A binder at this site has to cover a greasy patch without stranding the charges around it. The target, an archaeal DUF5615 domain-containing protein, presents a helical face where isoleucine, leucine and alanine lie among acidic side chains, bordered by loops carrying arginine and lysine. Any polar group buried there gives up water and needs a new partner.

Target sequence: MKCKFFCDENITKKLHNTIKNYGFQVDSVRNRKIFGIRNGDLIALLNSENFILITFDKDFLEQKYTVRQGIIIIDVNPNRDEFTIPLFERFLDLLKKDKIDCTNKKIVLNQEFLSNFD

Starting nanobody sequence: QVQLQESGGGVVGPGGSLRLACAFSGRTFSDYAMAWFRQTPGEERDFVAAIFTDPGLTSYGDFVEGRFTITRDNAKNTVNLQMNFLKPEDTADYYCAAVDVAEVSLNEIYWGQGTQVTVSS

Backbone model:
Amino acid sequence: MKCKFFCDENITKKLHNTIKNYGFQVDSVRNRKIFGIRNGDLIALLNSENFILITFDKDFLEQKYTVRQGIIIIDVNPNRDEFTIPLFERFLDLLKKDKIDCTNKKIVLNQEFLSNFD
Amino acid sequence: QVQLQESGGGVVGPGGSLRLACAFSGRTFSDYAMAWFRQTPGEERDFVAAIFTDPGLTSYGDFVEGRFTITRDNAKNTVNLQMNFLKPEDTADYYCAAVDVAEVSLNEIYWGQGTQVTVSS
Repeated sequence: MKCKFFCDENITKKLHNTIKNYGFQVDSVRNRKIFGIRNGDLIALLNSENFILITFDKDFLEQKYTVRQGIIIIDVNPNRDEFTIPLFERFLDLLKKDKIDCTNKKIVLNQEFLSNFD
Repeated sequence: QVQLQESGGGVVGPGGSLRLACAFSGRTFSDYAMAWFRQTPGEERDFVAAIFTDPGLTSYGDFVEGRFTITRDNAKNTVNLQMNFLKPEDTADYYCAAVDVAEVSLNEIYWGQGTQVTVSS
């Protein structure tokens, strides 16, 4: 898969592994052992290594945070695996079908977003 | 304008050590995340190590396996990569990179000219 994902510290191991099992390259704050990384440093990493960011943190909607490959902000309540994983699996299916291009975009991923592809 | 100059490359036998240095000039060094990448002909650049603006925070590529150490000296505007227990597969051009952590576009990545590391018997 050409898309590479990077999970911030709040993304669970189960979601990380789900992405990997779909055949995508994925790394994380946890794997890199960079807990507490400041947003500027994280952005630098993501753009230098061409990662798409996966996060729960809506601060990344701010104009100053630009990730060239894209930002996926998971918007579920509660943000637990039983709700997050099925949502993200639908998103990954659409990516595999070339229905979504994340480049230079900030995607707020929720049921409303996905309903546009029914 | 940010300028980066690498030094310290060379030829060494397997199991040997080298220390790469990167001199930074042109801007305020402490505002930059610094990294080393490596590249073999025909391949994409591989991430080696990074040292962030938070001085205690570093990251390493999986292939490093604890053998390399990145450090920065904000007083001397240098970043160093200590490479120990070198293997033939570490043979590559090593590039220093700098990113202003307030900048998020690829156009704000500054690269050095590279320094060759060759590990041969």

Residues are numbered sequentially along each chain, not by an antibody scheme. All structures and binding changes described here are computed predictions, not experimental observations.

At the outset, the binder's framework residues Phe37 and Phe47 lie against the target's Glu49. In CDR2, Phe52 covers the target's Ile37, Asp41 and Leu45, while Thr53 hydrogen-bonds to Asp41. CDR3 lays aliphatic side chains along the target helix from Gly40 to Ser48. This design is the first running best.

## Mutant 1: position 53

The CDR2 edit p.Thr53Arg sends computed binding far down. The binder's threonine bonds to the target's Asp41 through both backbone and side chain; with arginine, the complex cannot be modelled reliably. Pairing arginine with aspartate looks attractive, but the long side chain probably cannot fit where a short one reaches.

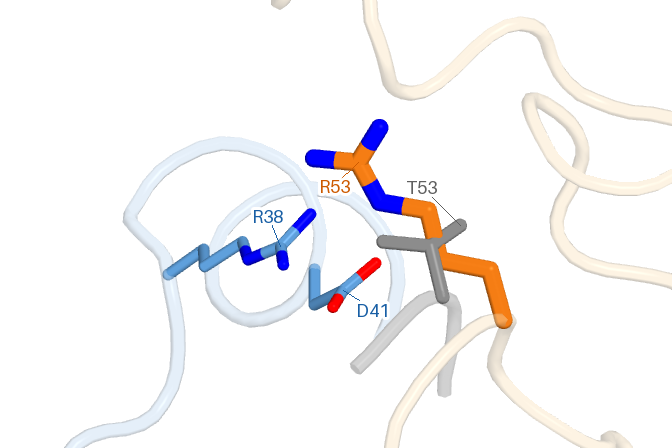
The p.Thr53Arg edit near the target's Arg38 and Asp41, with the old side chain in gray, the new in orange and target residues in blue. In every panel, a dashed line is a polar contact in that particular model; the text goes by what most predictions agree on, which may be fewer bonds.

## Mutant 2: position 57

With p.Leu57Val in CDR2, the nanobody is a poorer predicted binder. Leucine spans the target's Ile34 and Ile37, whereas valine reaches only Ile34. The binder's Phe52 also leaves Ile37, and some framework contacts go. New contacts, from binder Phe52 to target Ala44 and binder Ser59 to target Glu49, apparently do not repay uncovering that isoleucine.

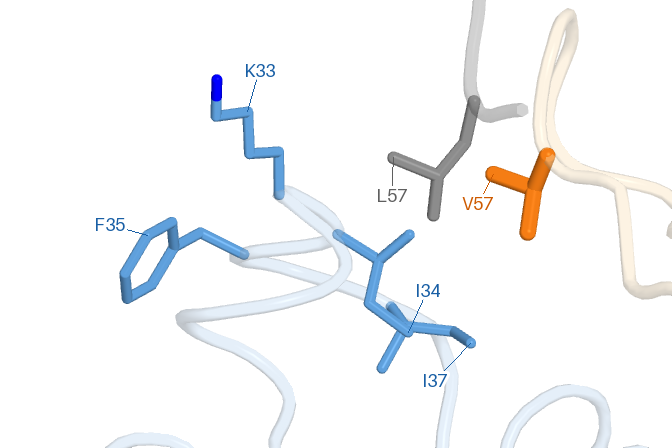
The p.Leu57Val edit beside the target's Ile34 and Ile37.

## Mutant 3: position 53

Computed binding falls sharply with p.Thr53Tyr. No dependable arrangement emerges to replace threonine's bonding to the target's Asp41. Tyrosine keeps a hydroxyl, but carries it at the far end of a ring, presumably too far out to serve the same partner.

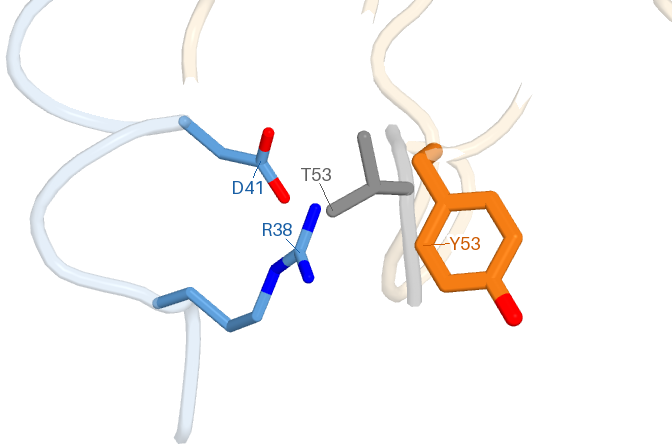
The p.Thr53Tyr edit with the target's Arg38 and Asp41.

## Mutant 4: positions 58 and 59

Together, p.Thr58Ala and p.Ser59Lys make a much poorer predicted binder. Both original CDR2 residues only graze the target around Arg32 and Ile34, and the mutant's placement is uncertain. Lysine might be repelled by that arginine, or alanine might loosen the binder's strand, but such light contacts explain little.

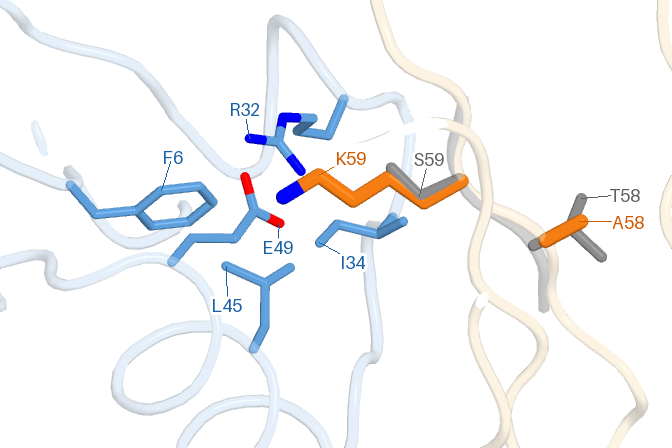
The p.Ser59Lys and p.Thr58Ala edits, laid onto the earlier design's pose, near the target's Arg32, Ile34 and Glu49.

## Mutant 5: positions 52, 59, 106 and 109

This mutant combines p.Phe52Tyr and p.Ser59Asn in CDR2 with p.Leu106Phe and p.Ile109Val in CDR3, and computed binding drops steeply. Beforehand, the binder's Phe52 covers target Ile37, Asp41 and Leu45, and its Ile109 meets target Ser48; positions 59 and 106 contribute little contact. Afterwards there is no trustworthy complex. Burying a hydroxyl at 52 could be costly, though no edit can be singled out.

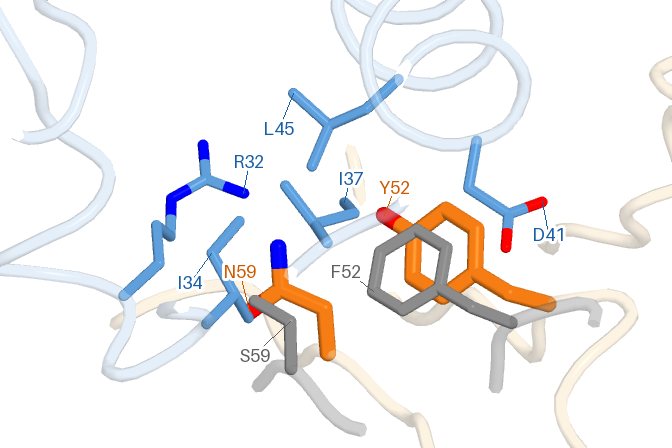
The p.Phe52Tyr and p.Ser59Asn edits among the target's Arg32, Ile34, Ile37, Asp41 and Leu45.

## Mutant 6: position 53

The edit p.Thr53Lys gives a far poorer predicted binder. As with arginine, the model cannot settle on a complex. A positive charge seems no substitute for threonine's close hydrogen bonding to the target's Asp41, and the target's nearby Arg38 may make it less welcome still.

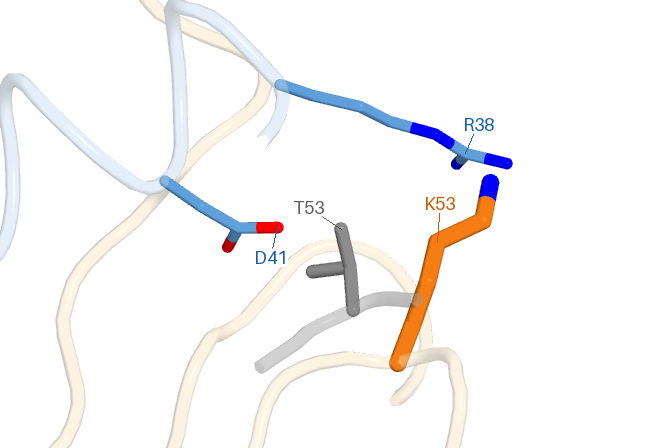
The p.Thr53Lys edit, laid onto the earlier design's pose, with the target's Arg38 and Asp41.

## Mutant 7: positions 33 and 104

Pairing p.Ala33Tyr in CDR1 with p.Val104Thr in CDR3 raises computed binding greatly, and the mutant becomes the running best. Alanine only skims the target helix, whereas tyrosine rests on its Ala44 and Leu45. Threonine keeps valine's contact with target Ile43, adds Gly40, and hydrogen-bonds to the backbone of target Lys64. The binder's Ser105 now pairs backbone to backbone with Lys64 too. Filling a gap and fastening a loop are both plausible gains, and their shares cannot be separated here.

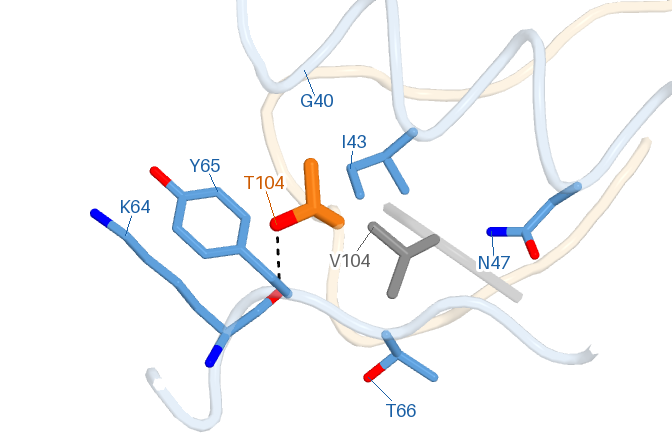
The p.Val104Thr edit with the target's Gly40, Ile43, Lys64, Tyr65 and Thr66.

## Mutant 8: positions 53 and 107

Computed binding goes far down when p.Thr53Arg is joined by p.Asn107Phe in CDR3. The binder's Asn107 normally hydrogen-bonds to target Asn47 and touches Thr66, while its Thr53 holds target Asp41. The mutant has no credible docking. Arginine alone was already this damaging, so we learn little about phenylalanine.

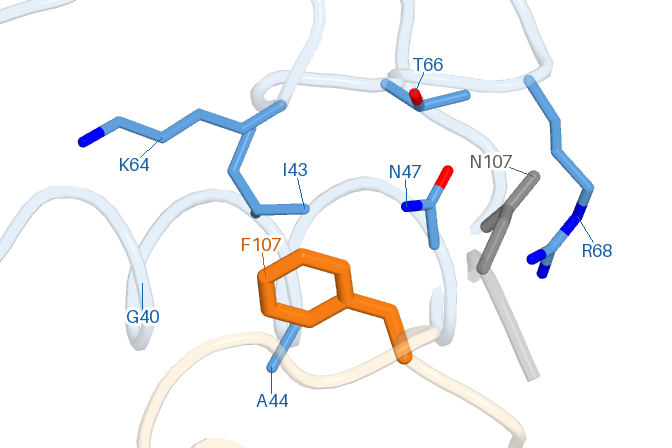
The p.Asn107Phe edit near the target's Asn47, Thr66 and Arg68.

## Mutant 9: position 109

On its own, p.Ile109Val leaves computed binding essentially unchanged. The shorter CDR3 side chain trades the target's Ser48 for Asn47, and the binder's Leu57 regains a contact with target Ile34. This polar stretch of helix seems content with either branched residue. The running best keeps isoleucine.

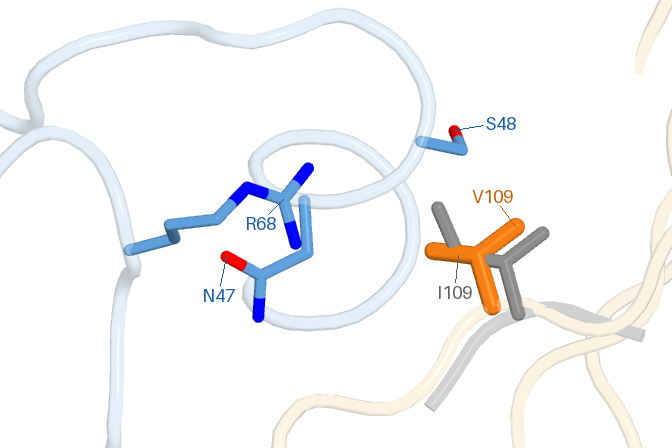
The p.Ile109Val edit beside the target's Asn47, Ser48 and Arg68.

## Mutant 10: position 53

A much poorer predicted binder results from p.Thr53Leu, whose position on the target cannot be assigned with confidence. Leucine is uncharged, but it is bulkier than threonine and offers the target's Asp41 no side-chain hydrogen bond. Since charged, aromatic and aliphatic replacements all fare alike, the likely requirement is small size, a closely held hydroxyl, or both.

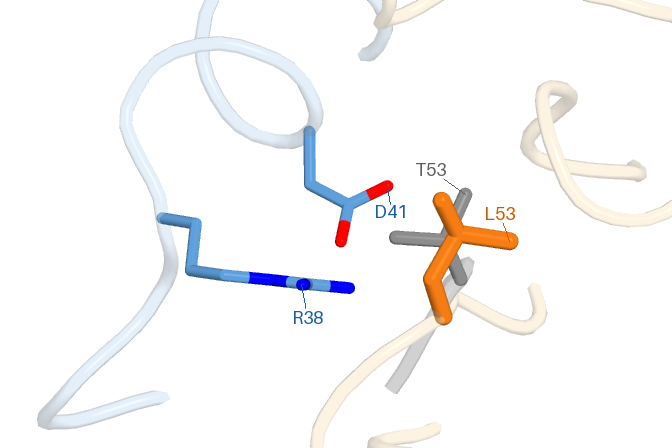
The p.Thr53Leu edit, laid onto the earlier design's pose, near the target's Arg38 and Asp41.

## Mutant 11: position 107

With p.Asn107Pro, computed binding goes up, and the edit enters the running best. Proline gives up asparagine's hydrogen bond to the target's Asn47, yet still nestles against Asn47 and Thr66, and its backbone carbonyl accepts a hydrogen bond from target Arg68. The ring restricts the backbone, which may hold CDR3 in a shape suited to this edge of the site.

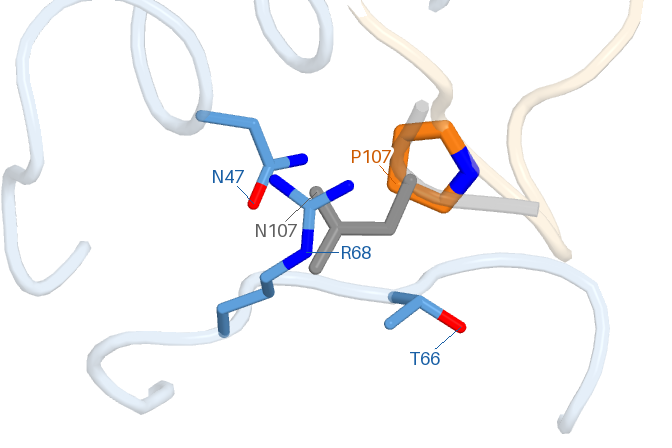
The p.Asn107Pro edit with the target's Asn47, Thr66 and Arg68.

## Mutant 12: positions 33 and 53

The combination of p.Tyr33Asn and p.Thr53Lys lowers computed binding drastically. It removes both the ring over the target's Ala44 and Leu45 and the hydroxyl bonded to its Asp41, leaving no reliable model of the complex. Lysine alone did comparable harm earlier, so asparagine's part is unknown.

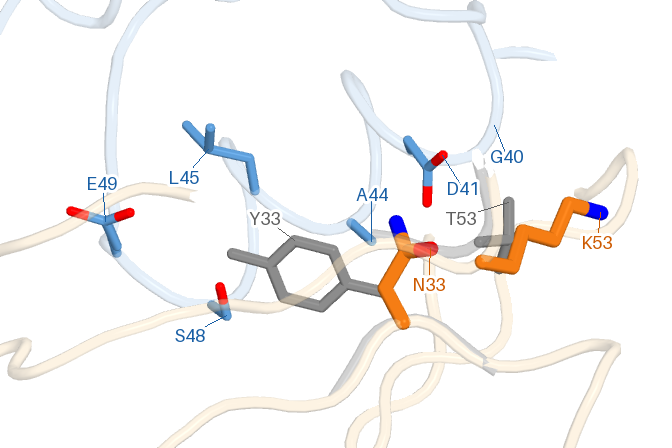
The p.Tyr33Asn and p.Thr53Lys edits, laid onto the earlier design's pose, near the target's Asp41, Ala44 and Leu45.

## Mutant 13: positions 31, 33, 101 and 106

Here p.Asp31Asn and p.Tyr33Asp in CDR1 accompany p.Val101Ala and p.Leu106Asn in CDR3, and the nanobody is a far poorer predicted binder. Of the original residues, Tyr33 covers target Ala44 and Leu45, Val101 touches target Gly40 and Asp41, and the others have no lasting contact. The mutant's docking is unresolved. Aspartate at 33 is a reasonable but unproven suspect, putting a charge against nonpolar surface near the target's own Asp41.

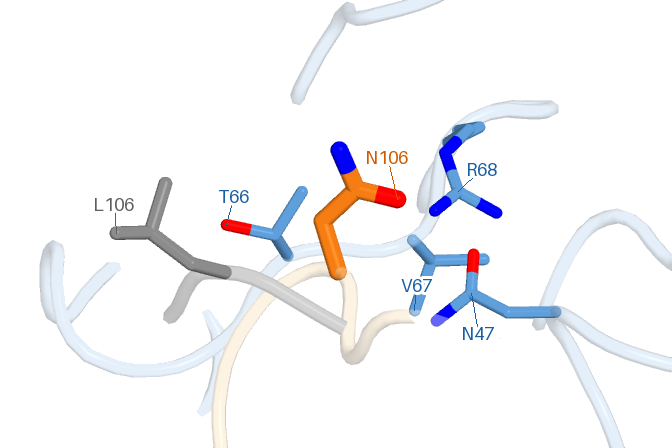
The p.Leu106Asn edit, laid onto the earlier design's pose, near the target's Asn47, Thr66 and Arg68.

## Mutant 14: position 101

Taken alone, p.Val101Ala makes no appreciable difference to computed binding. Alanine still touches the target's Gly40 but lets go of Asp41, which the binder's Tyr33 picks up. Valine's extra bulk therefore looks dispensable, though it stays in the running best.

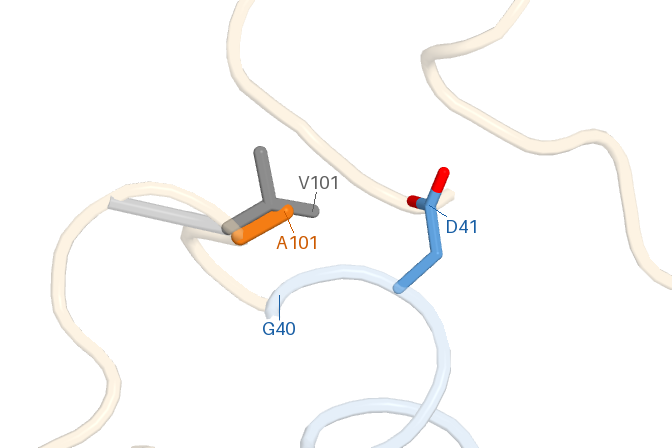
The p.Val101Ala edit against the target's Gly40 and Asp41.

## Mutant 15: positions 33, 104, 105 and 107

Computed binding is much lower with p.Tyr33Ile, p.Thr104Ala, p.Ser105Val and p.Pro107Asn together. Isoleucine touches the target's Asp41 instead of Ala44 and Leu45. The binder's 104 and 105 lose their bonds to target Lys64 and Thr66, and Val105 shifts to lie against Thr66 and bond to Arg68. Asparagine at 107 retains only target Asn47, and the framework loses contact with target Ser48 and Glu49. Despite a few new contacts, the binder appears to have slipped, with no single edit identifiable as the cause.

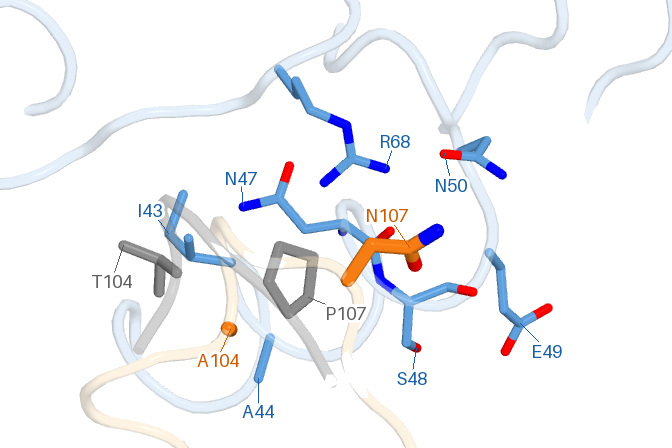
The p.Pro107Asn and p.Thr104Ala edits, with the old binder laid onto the new pose, near the target's Ile43, Asn47 and Arg68.

## Mutant 16: position 101

The edit p.Val101Leu yields a markedly poorer predicted binder. Leucine touches the target's Gly40 and Asp41 just as valine does, but the binder's Thr104 loses target Ile43 and its hydrogen bonds to the backbone of Lys64 and Thr66. Given that alanine is tolerated, the larger side chain probably props CDR3 away from the helix, with the cost paid further along the loop.

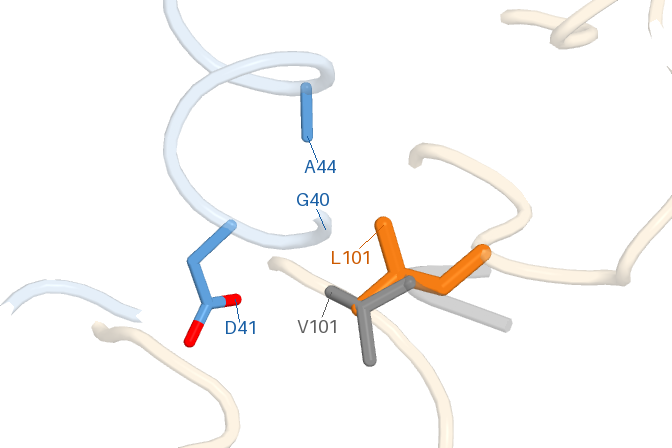
The p.Val101Leu edit with the target's Gly40, Asp41 and Ala44.

## Mutant 17: positions 33 and 109

Introducing p.Tyr33Leu with p.Ile109Ala brings computed binding down a long way. Leucine still meets the target's Ala44 and Leu45, but alanine cannot reach Ser48, and the binder's Ser59 loses a hydrogen bond to target Arg32. Leucine may cover the helix less well than a flat ring, or alanine may leave a gap; the contacts alone hardly account for so large a fall.

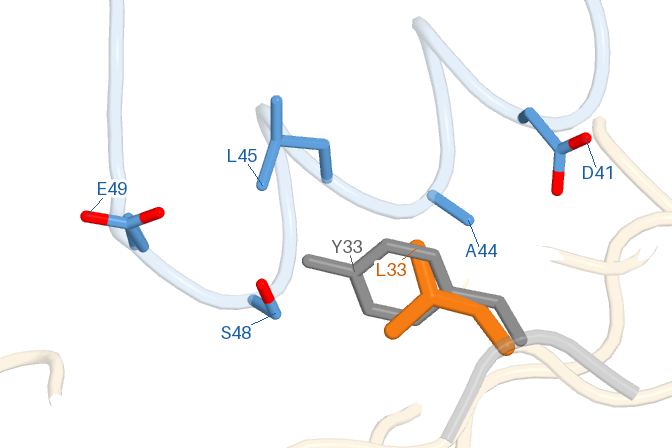
The p.Tyr33Leu edit near the target's Asp41, Ala44 and Leu45.

## Mutant 18: positions 31, 101, 103 and 109

The set p.Asp31Asn, p.Val101Ala, p.Glu103Asp and p.Ile109Val makes a better predicted binder, and all are carried into the running best. Neither 31 in CDR1 nor 103 in CDR3 steadily touches the target, before or after. Ala101 keeps only target Gly40, and Val109 merely brushes the area around target Ser48. The binder's Pro107 gains contact with target Arg68, while hydrogen bonds from binder Ser59 to target Arg32 and binder Ser105 to target Thr66 disappear. The edits at 101 and 109 were each neutral alone, and these contacts do not explain the gain.

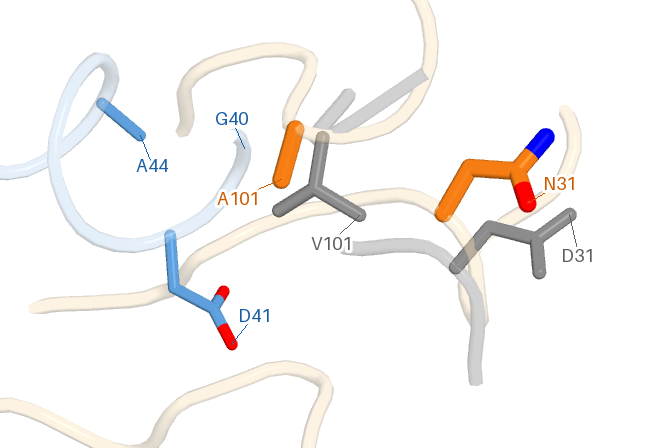
The p.Val101Ala and p.Asp31Asn edits, shown with the target's Gly40, Asp41 and Ala44.

## Mutant 19: position 104

With p.Thr104Ile, computed binding goes down, and threonine stays. Isoleucine lies against the target's Gly40, Lys64 and Tyr65, but loses Ile43 and the hydrogen bonds to the backbone of Lys64 and Thr66. Bonding between binder Ser59 and target Arg32 returns, as does contact between binder position 101 and target Asp41, without making up the difference. Exposed backbone seems better served by a compact hydroxyl than by more hydrocarbon.

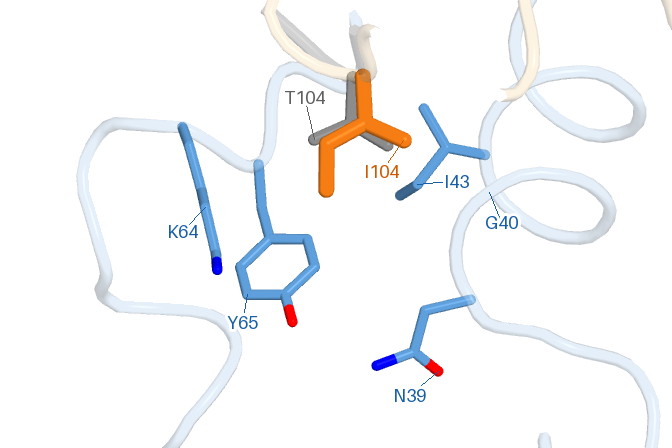
The p.Thr104Ile edit among the target's Gly40, Ile43, Lys64 and Tyr65.

## The resulting design

The best design overall is mutant 18, a far better predicted binder than the start, with a confidently modelled interface. It carries p.Asp31Asn, p.Ala33Tyr, p.Val101Ala, p.Glu103Asp, p.Val104Thr, p.Asn107Pro and p.Ile109Val.

Final sequence: QVQLQESGGGVVGPGGSLRLACAFSGRTFSNYYMAWFRQTPGEERDFVAAIFTDPGLTSYGDFVEGRFTITRDNAKNTVNLQMNFLKPEDTADYYCAAVDAADTSLPEVYWGQGTQVTVSS

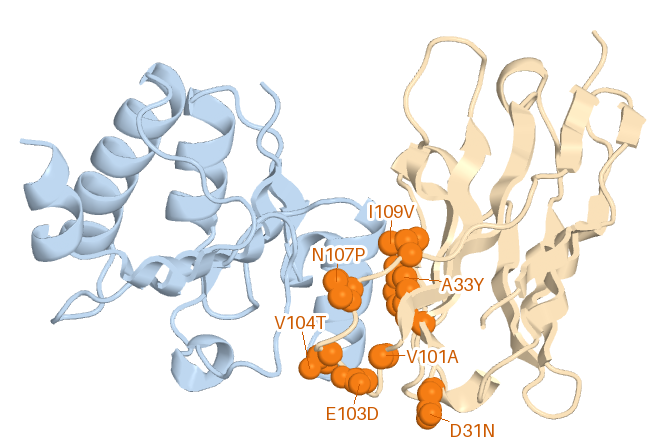
The final complex, with the target in pale blue, the binder in pale orange and side chains that differ from the start as orange spheres.

## What this target wants

The predictions favor a binder that meets the target's Asp41 with a short hydrogen-bonding residue, Thr53. Beside it, the binder's Asp54 bonds to Asp41 through its backbone and forms a salt bridge with target Arg38. The target's Ile34, Ile37, Ala44 and Leu45 call for broad nonpolar cover, supplied by Phe52, a full-length Leu57, Val99 and Tyr33, although the tyrosine is never tested alone. Framework Phe37 and Phe47 continue that cover over target Glu49.

In CDR3, the predictions favor fit and backbone pairing: alanine or valine at 101 over target Gly40, Thr104 and Ser105 bonded along the target's Lys64 to Thr66 loop, and Pro107 against its Asn47 and Arg68. Position 109 accepts isoleucine or valine. They argue against long or bulky residues at 53, even positively charged ones, against shortening 57 or enlarging 101, and against trading the hydroxyl at 104 for hydrocarbon.